The binder covered a patch of β-strands and adjoining loops on a BC1872 family protein from Paraliobacillus ryukyuensis, where tyrosines and small nonpolar side chains lay among acidic ones. Every structure and binding effect described here was predicted by computation, not measured.

Target sequence: MNQREIDRLVATEILGFTEHKSEVGTTAFLIDEPNDRTYFFLGDDREFSPSERIEDAWTVVDKLQEMKYQVQISTHGGTYEVECARYEDVCYFSQEERTVQLAICKIALEVAGFEESE

Starting binder, an 88-residue miniprotein: NDFNFSPADRISFIQALKAFKKIFKLLEEGGDEEEIKRNIEIIKELKEILKESPDGREVLKRMEEKVKEEFKDFPSENVEELIDILKN

Predicted complex (target, then binder):
């Protein structure tokens, strides 16, 4: 799965954004509640890119916390490990990547069931 | 309601769930018996810490319930050992 696919799935499956495609096939996202925001994925600016931008990745962390996950971030000499766990359903997920942004995105996709059971 | 764990108990909770997930994966895949036993031993050790608080005991109870439900049709000595550890 490439980073563009990761960003798209995180936006739609975790954050609840609505995906829109232009007539030329570019993708834009509408941020739902409470302040609608549209991102255009044209390869230009105004791109929602949680796999690359830490600010965007942190909205994913905030969402996981809203879902009652405890999130732990640690470093291992050049890599980042992100773990999350929730006691309500006794579940645990972890990802280790060279950037914290990618680890956050991948763990969110695991929570949504994309890496193990879709 | 969320858990109200101390910092040390939060670490034990996460590590117990990490070992728990590894056991589930290994049992489902028919994985290495020695690795299954190693992770069961980790849970046994962490149980002694978790059982000392009401929230830790609730986690252990929910872990036991999850093992029973997920493996009710796949009995094994490892599943029975894990259930026995979590009961106490």
């Amino acid at each position: 799965m490439n980073q563009r696919e990761i960003d798209r799935l995180v936006a739609t499956e975790i954050l609840g954004f609505t995906e829109h495609k232009s007539e030329v096939g570019t993708t834009a996202f509408l941020i739902d509640e409470p302040n609608d925001r549209t991102y255009f994925f044209l390869g230009d600016d105004r791109e929602f890119s949680p796999s690359e931008r830490i600010e965007d990745a942190w909205t994913v962390v905030d969402k996981l916390q809203e879902m009652k996950y405890q999130v732990q971030i640690s470093t291992h000499g050049g890599t980042y490990e992100v773990e999350c766990a929730r006691y309500e359903d006794v579940c645990y997920f972890s990802q280790e990547e060279r950037t914290v942004q990618l680890a956050i995105c991948k763990i969110a996709l695991e929570v949504a069931g994309f890496e193990e059971s879709e | 309601n969320d858990f109200n764990f101390s910092p040390a108990d939060r670490i034990s909770f996460i590590q117990a769930l990490k070992a728990f997930k590894k056991i589930f994966k290994l049992l489902e895949e028919g994985g290495d018996e020695e690795e299954i036993k190693r992770n069961i031993e980790i849970i046994k050790e962490l149980k002694e810490i978790l059982k000392e608080s009401p929230d830790g005991r609730e986690v252990l109870k929910r872990m036991e319930e999850k093992v029973k439900e997920e493996f009710k049709d796949f009995p094994s000595e490892n599943v029975e050992e894990l259930i026995d550890i979590l009961k106490n």

Each candidate was compared with the reference, the best design up to that point, initially the starting binder. All swaps were in the binder.

The first candidate was Lys18His + Lys21Met, in helix 1. Both lysines had rested against target Tyr92, and Lys21 had hydrogen-bonded to its backbone. The pair scored far below the reference. No reliable pose emerged, perhaps because two positive charges were lost beside an acidic surface.

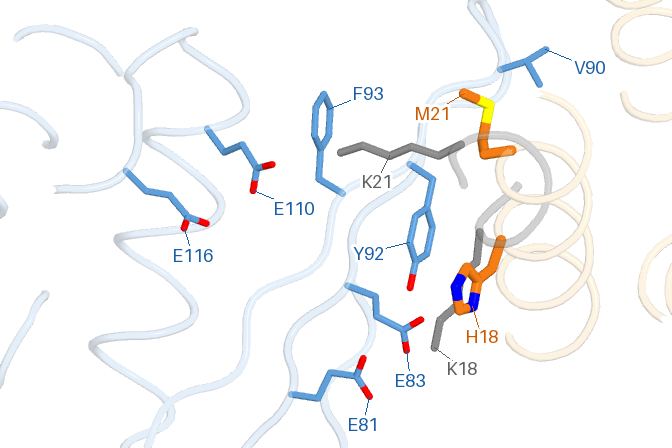
Lys21Met and Lys18His near target Glu81, Tyr92 and Glu110, with old side chains gray, new ones orange and target residues blue. Each close-up shows one of several predicted models, with close polar atoms joined by dashes; a bond that most other predictions lack is treated as absent in the text.

In Asp2Glu + Phe20His, the loop aspartate had sat near the like charge of target Glu88, and the helix 1 phenylalanine against target Val90. The calculation had no real preference. Glu2 made no lasting contact and His20 only grazed Val90, suggesting that snug packing there was dispensable.

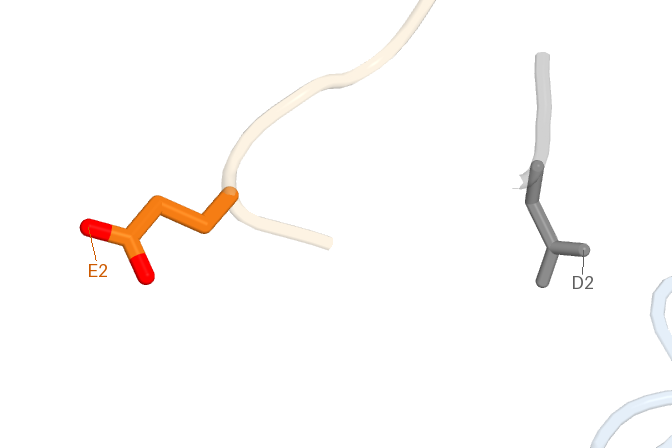
Asp2Glu, with the old binder overlaid on the new pose and no target residue close enough to draw.

Phe20Pro + Arg62Glu changed that phenylalanine and a helix 3 arginine that had brushed target Tyr87, Glu88 and Val90. By the model, binding became far less likely. The pose was uncertain: proline may have disrupted the helix, or glutamate repelled the acidic loop.

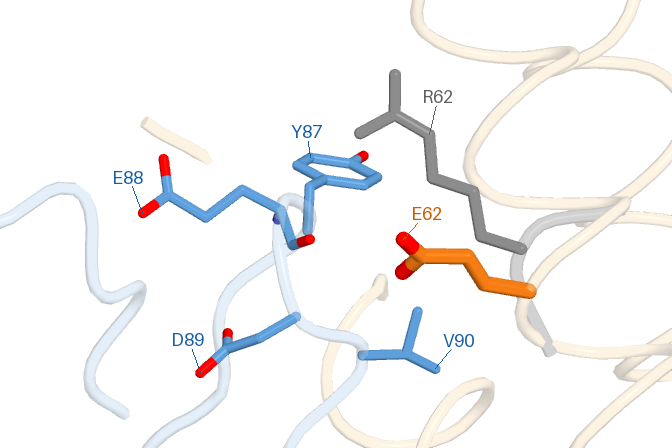
Arg62Glu beside target Tyr87, Glu88, Asp89 and Val90.

Next came Ile14Lys + Met63Phe. The helix 1 isoleucine had packed against target Gln72 and Tyr92, while the helix 3 methionine had skimmed Val90. This candidate was expected to be a weaker binder. Yet Lys14 hydrogen-bonded to Gln72 and formed a salt bridge with target Glu83, and Phe63 packed on Val90. Stripping water from the lysine's charge may have cost more than these contacts repaid.

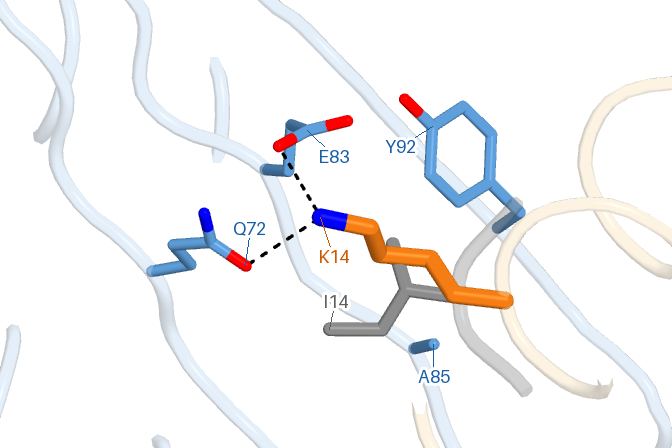
Ile14Lys among target Gln72, Glu83, Ala85 and Tyr92.

Phe20Asn + Lys21Leu replaced residues lying on target Val90 and Tyr92, respectively. The calculation disfavored it. Asn20 had no stable contact, and Leu21 kept the packing but lost the backbone hydrogen bond. Losing the lysine's polar tip was a plausible cause.

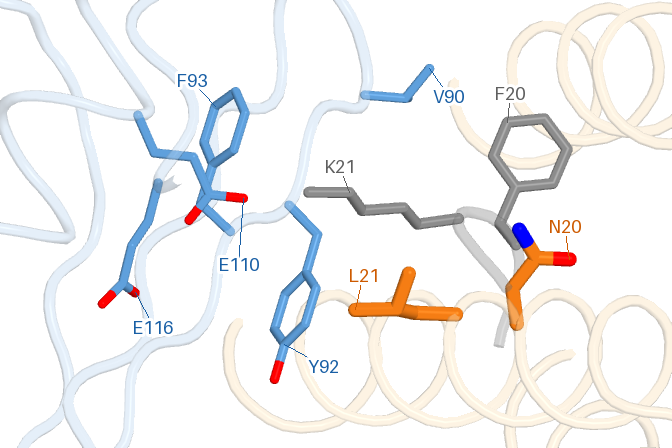
Lys21Leu and Phe20Asn near target Val90, Tyr92 and Glu110.

Leu17Tyr + Met63Ser altered two neighbors of target Val90, the helix 1 leucine in close contact and the methionine only glancing. The candidate scored far below the reference. It could not be placed reliably, possibly because tyrosine fitted the leucine's space poorly.

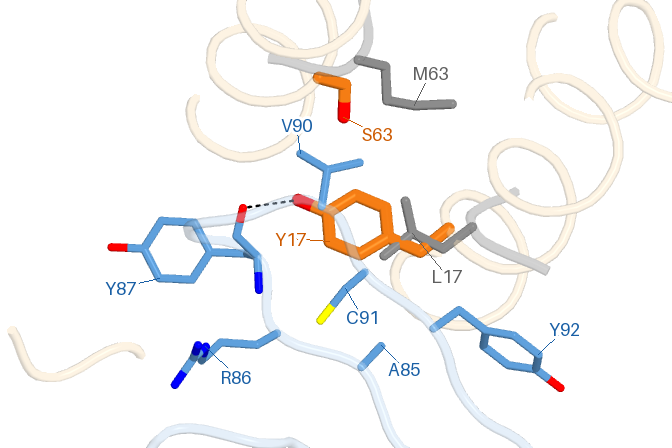
Leu17Tyr and Met63Ser near target Ala85, Tyr87, Val90 and Tyr92.

With Leu17Phe + Lys18Glu, the original contacts were target Val90 and Tyr92, respectively. A much weaker binder was expected. With no dependable pose, either the rigid ring or the reversed charge could have been responsible.

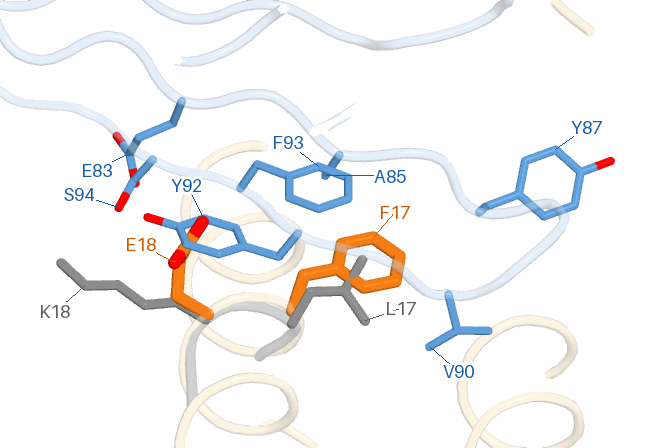
Leu17Phe and Lys18Glu, overlaid on the earlier design's pose, near target Glu83, Val90 and Tyr92.

Phe3Gln + Arg62Trp exchanged a loop phenylalanine lying against target Tyr87 and the arginine that skirted the same region. The calculation strongly disfavored this pair. No convincing complex formed; lost aromatic packing and tryptophan's bulk were both possible reasons.

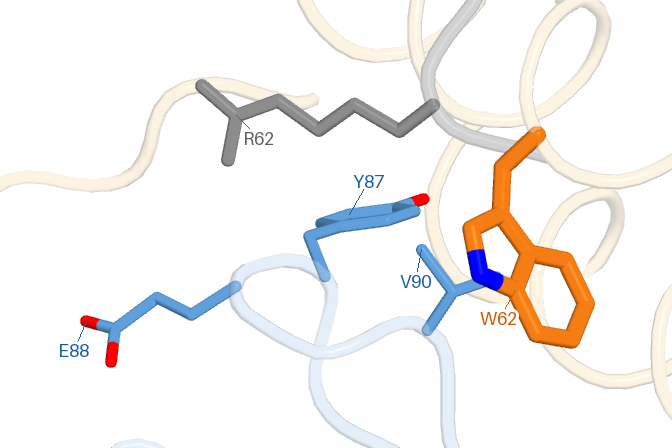
Arg62Trp beside target Tyr87, Glu88 and Val90.

Phe3Gly + Ile14Lys changed the residue on target Tyr87 and the one on Gln72 and Tyr92. It was less likely to bind, by the model. Gly3 lost contact, while Lys14 again bonded to Gln72 and Glu83. A second setback with this lysine hinted that charge suited the site poorly, though it was never tested alone.

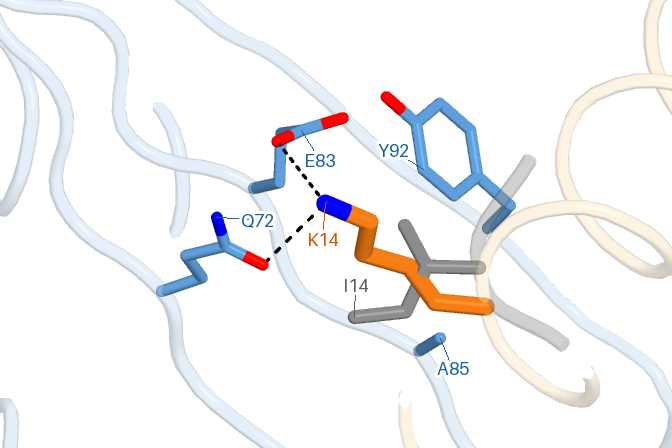
Ile14Lys facing target Gln72, Glu83, Ala85 and Tyr92.

Both residues replaced in Leu17Arg + Phe20Leu had packed against target Val90. The result scored far below the reference. Its pose was unresolved, but since position 20 had accepted histidine, arginine's charge against a nonpolar surface seemed the likelier culprit.

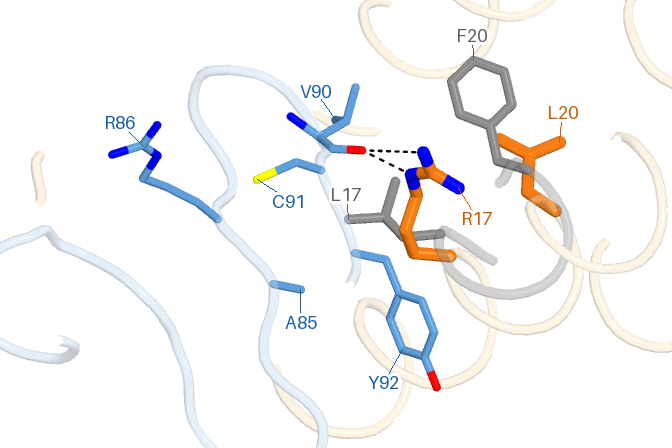
Leu17Arg and Phe20Leu near target Ala85, Val90 and Tyr92.

Leu17Glu + Met63Ala revisited the firm and the faint contact with target Val90. The model made binding far less likely. It offered no trustworthy pose, consistent with position 17 needing leucine's shape and nonpolar character.

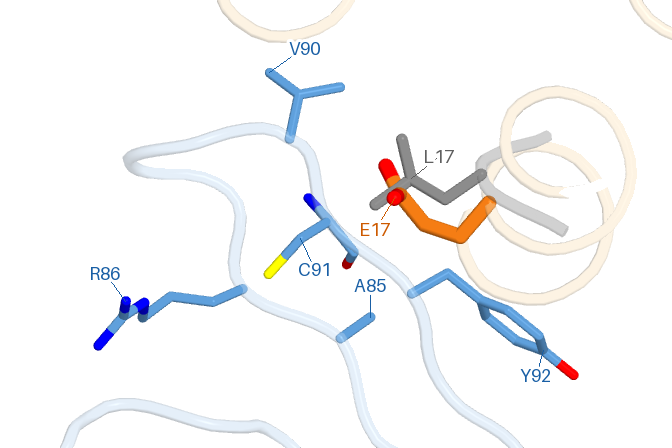
Leu17Glu, overlaid on the earlier design's pose, near target Ala85, Val90 and Tyr92.

Phe3Tyr + Leu17Gln involved residues resting on target Tyr87 and Val90, respectively. This candidate scored below the reference. Tyr3 only brushed Tyr87 and Glu88, whereas Gln17 packed on target Ala85 and Val90 and hydrogen-bonded to the Arg86 backbone. That bond apparently did not offset looser ring packing or added polarity.

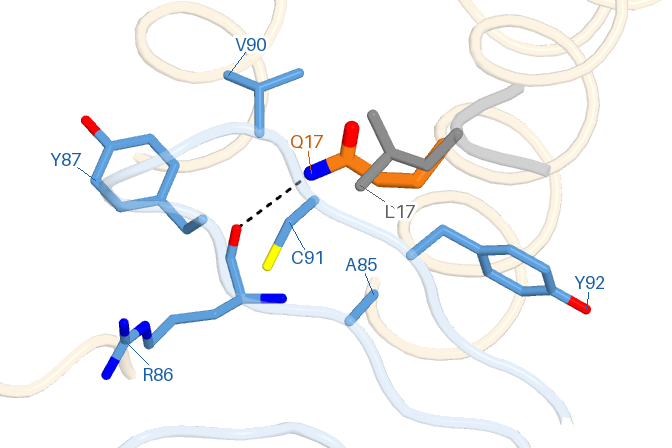
Leu17Gln among target Ala85, Arg86 and Val90.

In Phe3Lys + Lys21Gln, the old side chains had met target Tyr87 and Tyr92, respectively. The pair was expected to be a weaker binder. Gln21 preserved both the packing and the backbone hydrogen bond, but Lys3 found no lasting partner. The missing ring, or the missing charge at position 21, could have explained it.

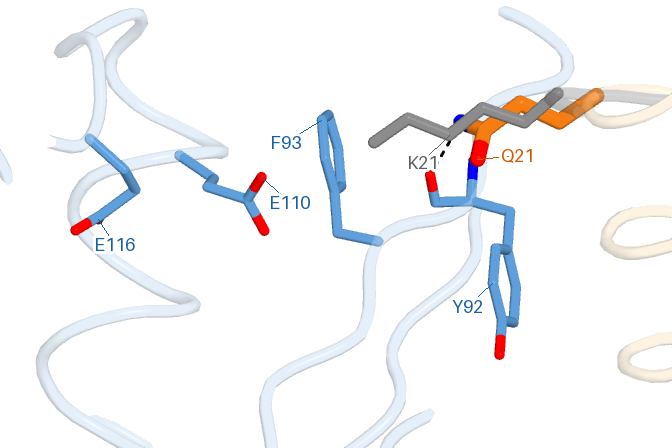
Lys21Gln near target Tyr92, Phe93 and Glu110.

Ile14Met + Lys87Arg replaced the isoleucine on target Gln72 and Tyr92 and a binder helix 4 lysine with no regular target contact. The calculation favored it, and both swaps entered the reference. Met14 spread across target Gln70, Glu83, Cys84, Ala85 and Tyr92, while binder Arg87 made no stable contact. Methionine's flexible, uncharged chain probably fitted the strand surface better, although its effect was not isolated.

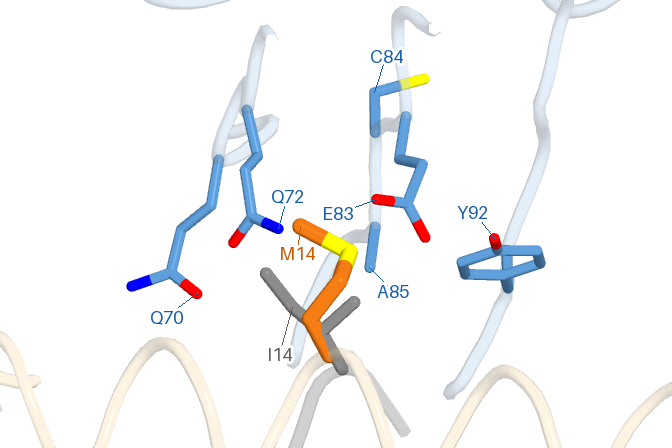
Ile14Met among target Gln70, Gln72, Glu83, Cys84, Ala85 and Tyr92.

Asn1Asp + Phe13Leu changed the binder's first residue, which had grazed target Glu88, and a helix 1 ring on target Tyr87. It scored above the reference and took its place, carrying both swaps forward. Leu13 still packed on Tyr87, and Asp1 sat near the like charge of Glu88. The contacts did not explain the gain.

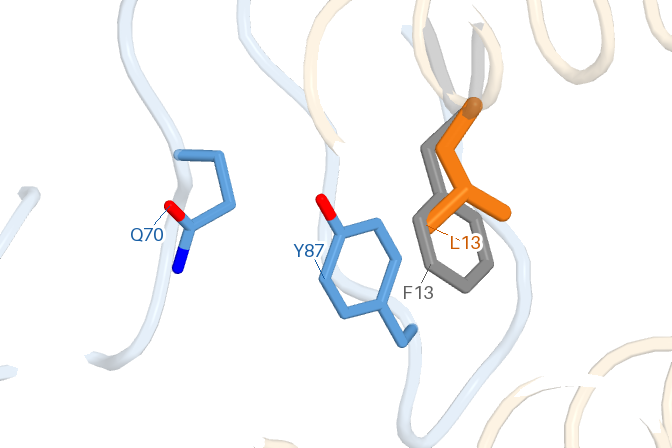
Phe13Leu near target Gln70 and Tyr87.

Leu13Phe + Glu70Ala reversed the swap against target Tyr87 and removed a binder helix 3 glutamate that had no steady partner. By the model, it was less likely to bind. Phe13 again met Tyr87 and Ala70 made no lasting contact, suggesting that leucine fitted better.

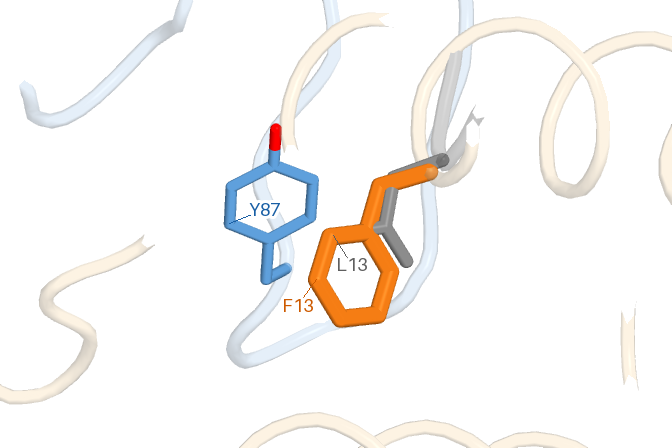
Leu13Phe beside target Tyr87.

Leu13Phe + Arg62Leu paired the same reversal at target Tyr87 with replacement of the arginine, which by then packed on target Glu88 and hydrogen-bonded to its backbone. The calculation disfavored the combination. Phe13 kept its Tyr87 contact, while Leu62 lost the bond and merely skimmed the loop. Either swap might have been the cause.

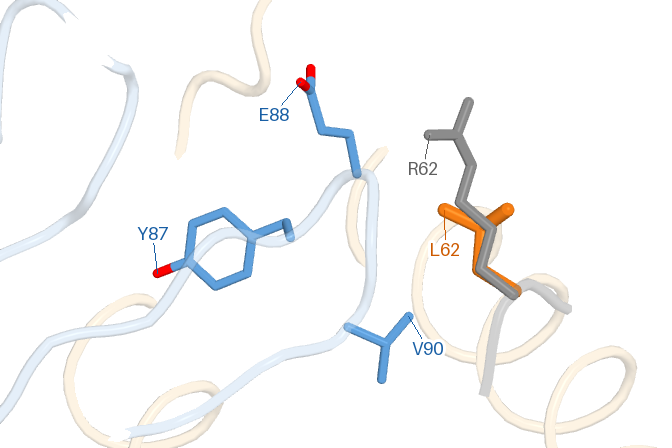
Arg62Leu near target Tyr87, Glu88 and Val90.

Phe20Asn + Arg62Leu altered the contacts with target Val90 and Glu88, respectively. It scored about level with the reference. Asn20 grazed Val90, and Leu62 packed on Glu88 without the hydrogen bond. This tolerance suggested that Leu13Phe had caused the preceding decline, and Lys21Leu the earlier one involving Asn20.

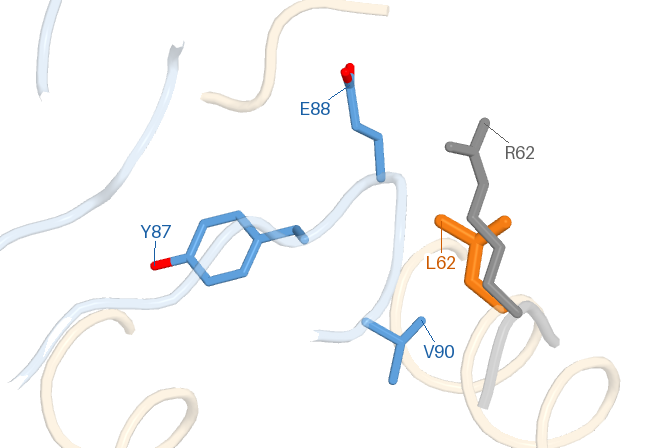
Arg62Leu against target Glu88, with Tyr87 and Val90 nearby.

The best design overall carried Asn1Asp + Phe13Leu + Ile14Met + Lys87Arg. It was expected to be a much stronger binder than the starting design, and its interface was modelled with confidence.

Final sequence: DDFNFSPADRISLMQALKAFKKIFKLLEEGGDEEEIKRNIEIIKELKEILKESPDGREVLKRMEEKVKEEFKDFPSENVEELIDILRN

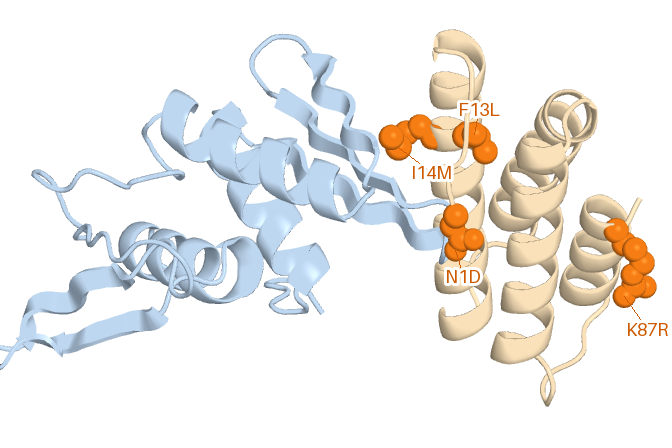
The final complex, target pale blue and binder pale orange, with side chains that differ from the start as orange spheres.

The predictions favored a nonpolar core on the binder: Met14 across the target's strands, Leu17 against target Tyr87, Val90 and Tyr92, and Leu13 and Phe3 on Tyr87. Around it they favored lysines. In the final model, binder Lys18 and Lys21 lay on target Tyr92 and formed salt bridges with Glu81 and Glu110, respectively, with Lys21 also bonding to the Tyr92 backbone. Binder Lys66, never varied, hydrogen-bonded to the backbone of target Asp89 and Val90.

Binder positions 20 and 62 appeared more forgiving, though the candidates with Pro20, Glu62 or Trp62 fared badly. Because swaps always came in pairs, individual blame remained an inference. Still, the predictions argued against replacing Leu17 or Phe3, putting lysine at 14, restoring phenylalanine at 13, or giving up the positive charges at 18 and 21.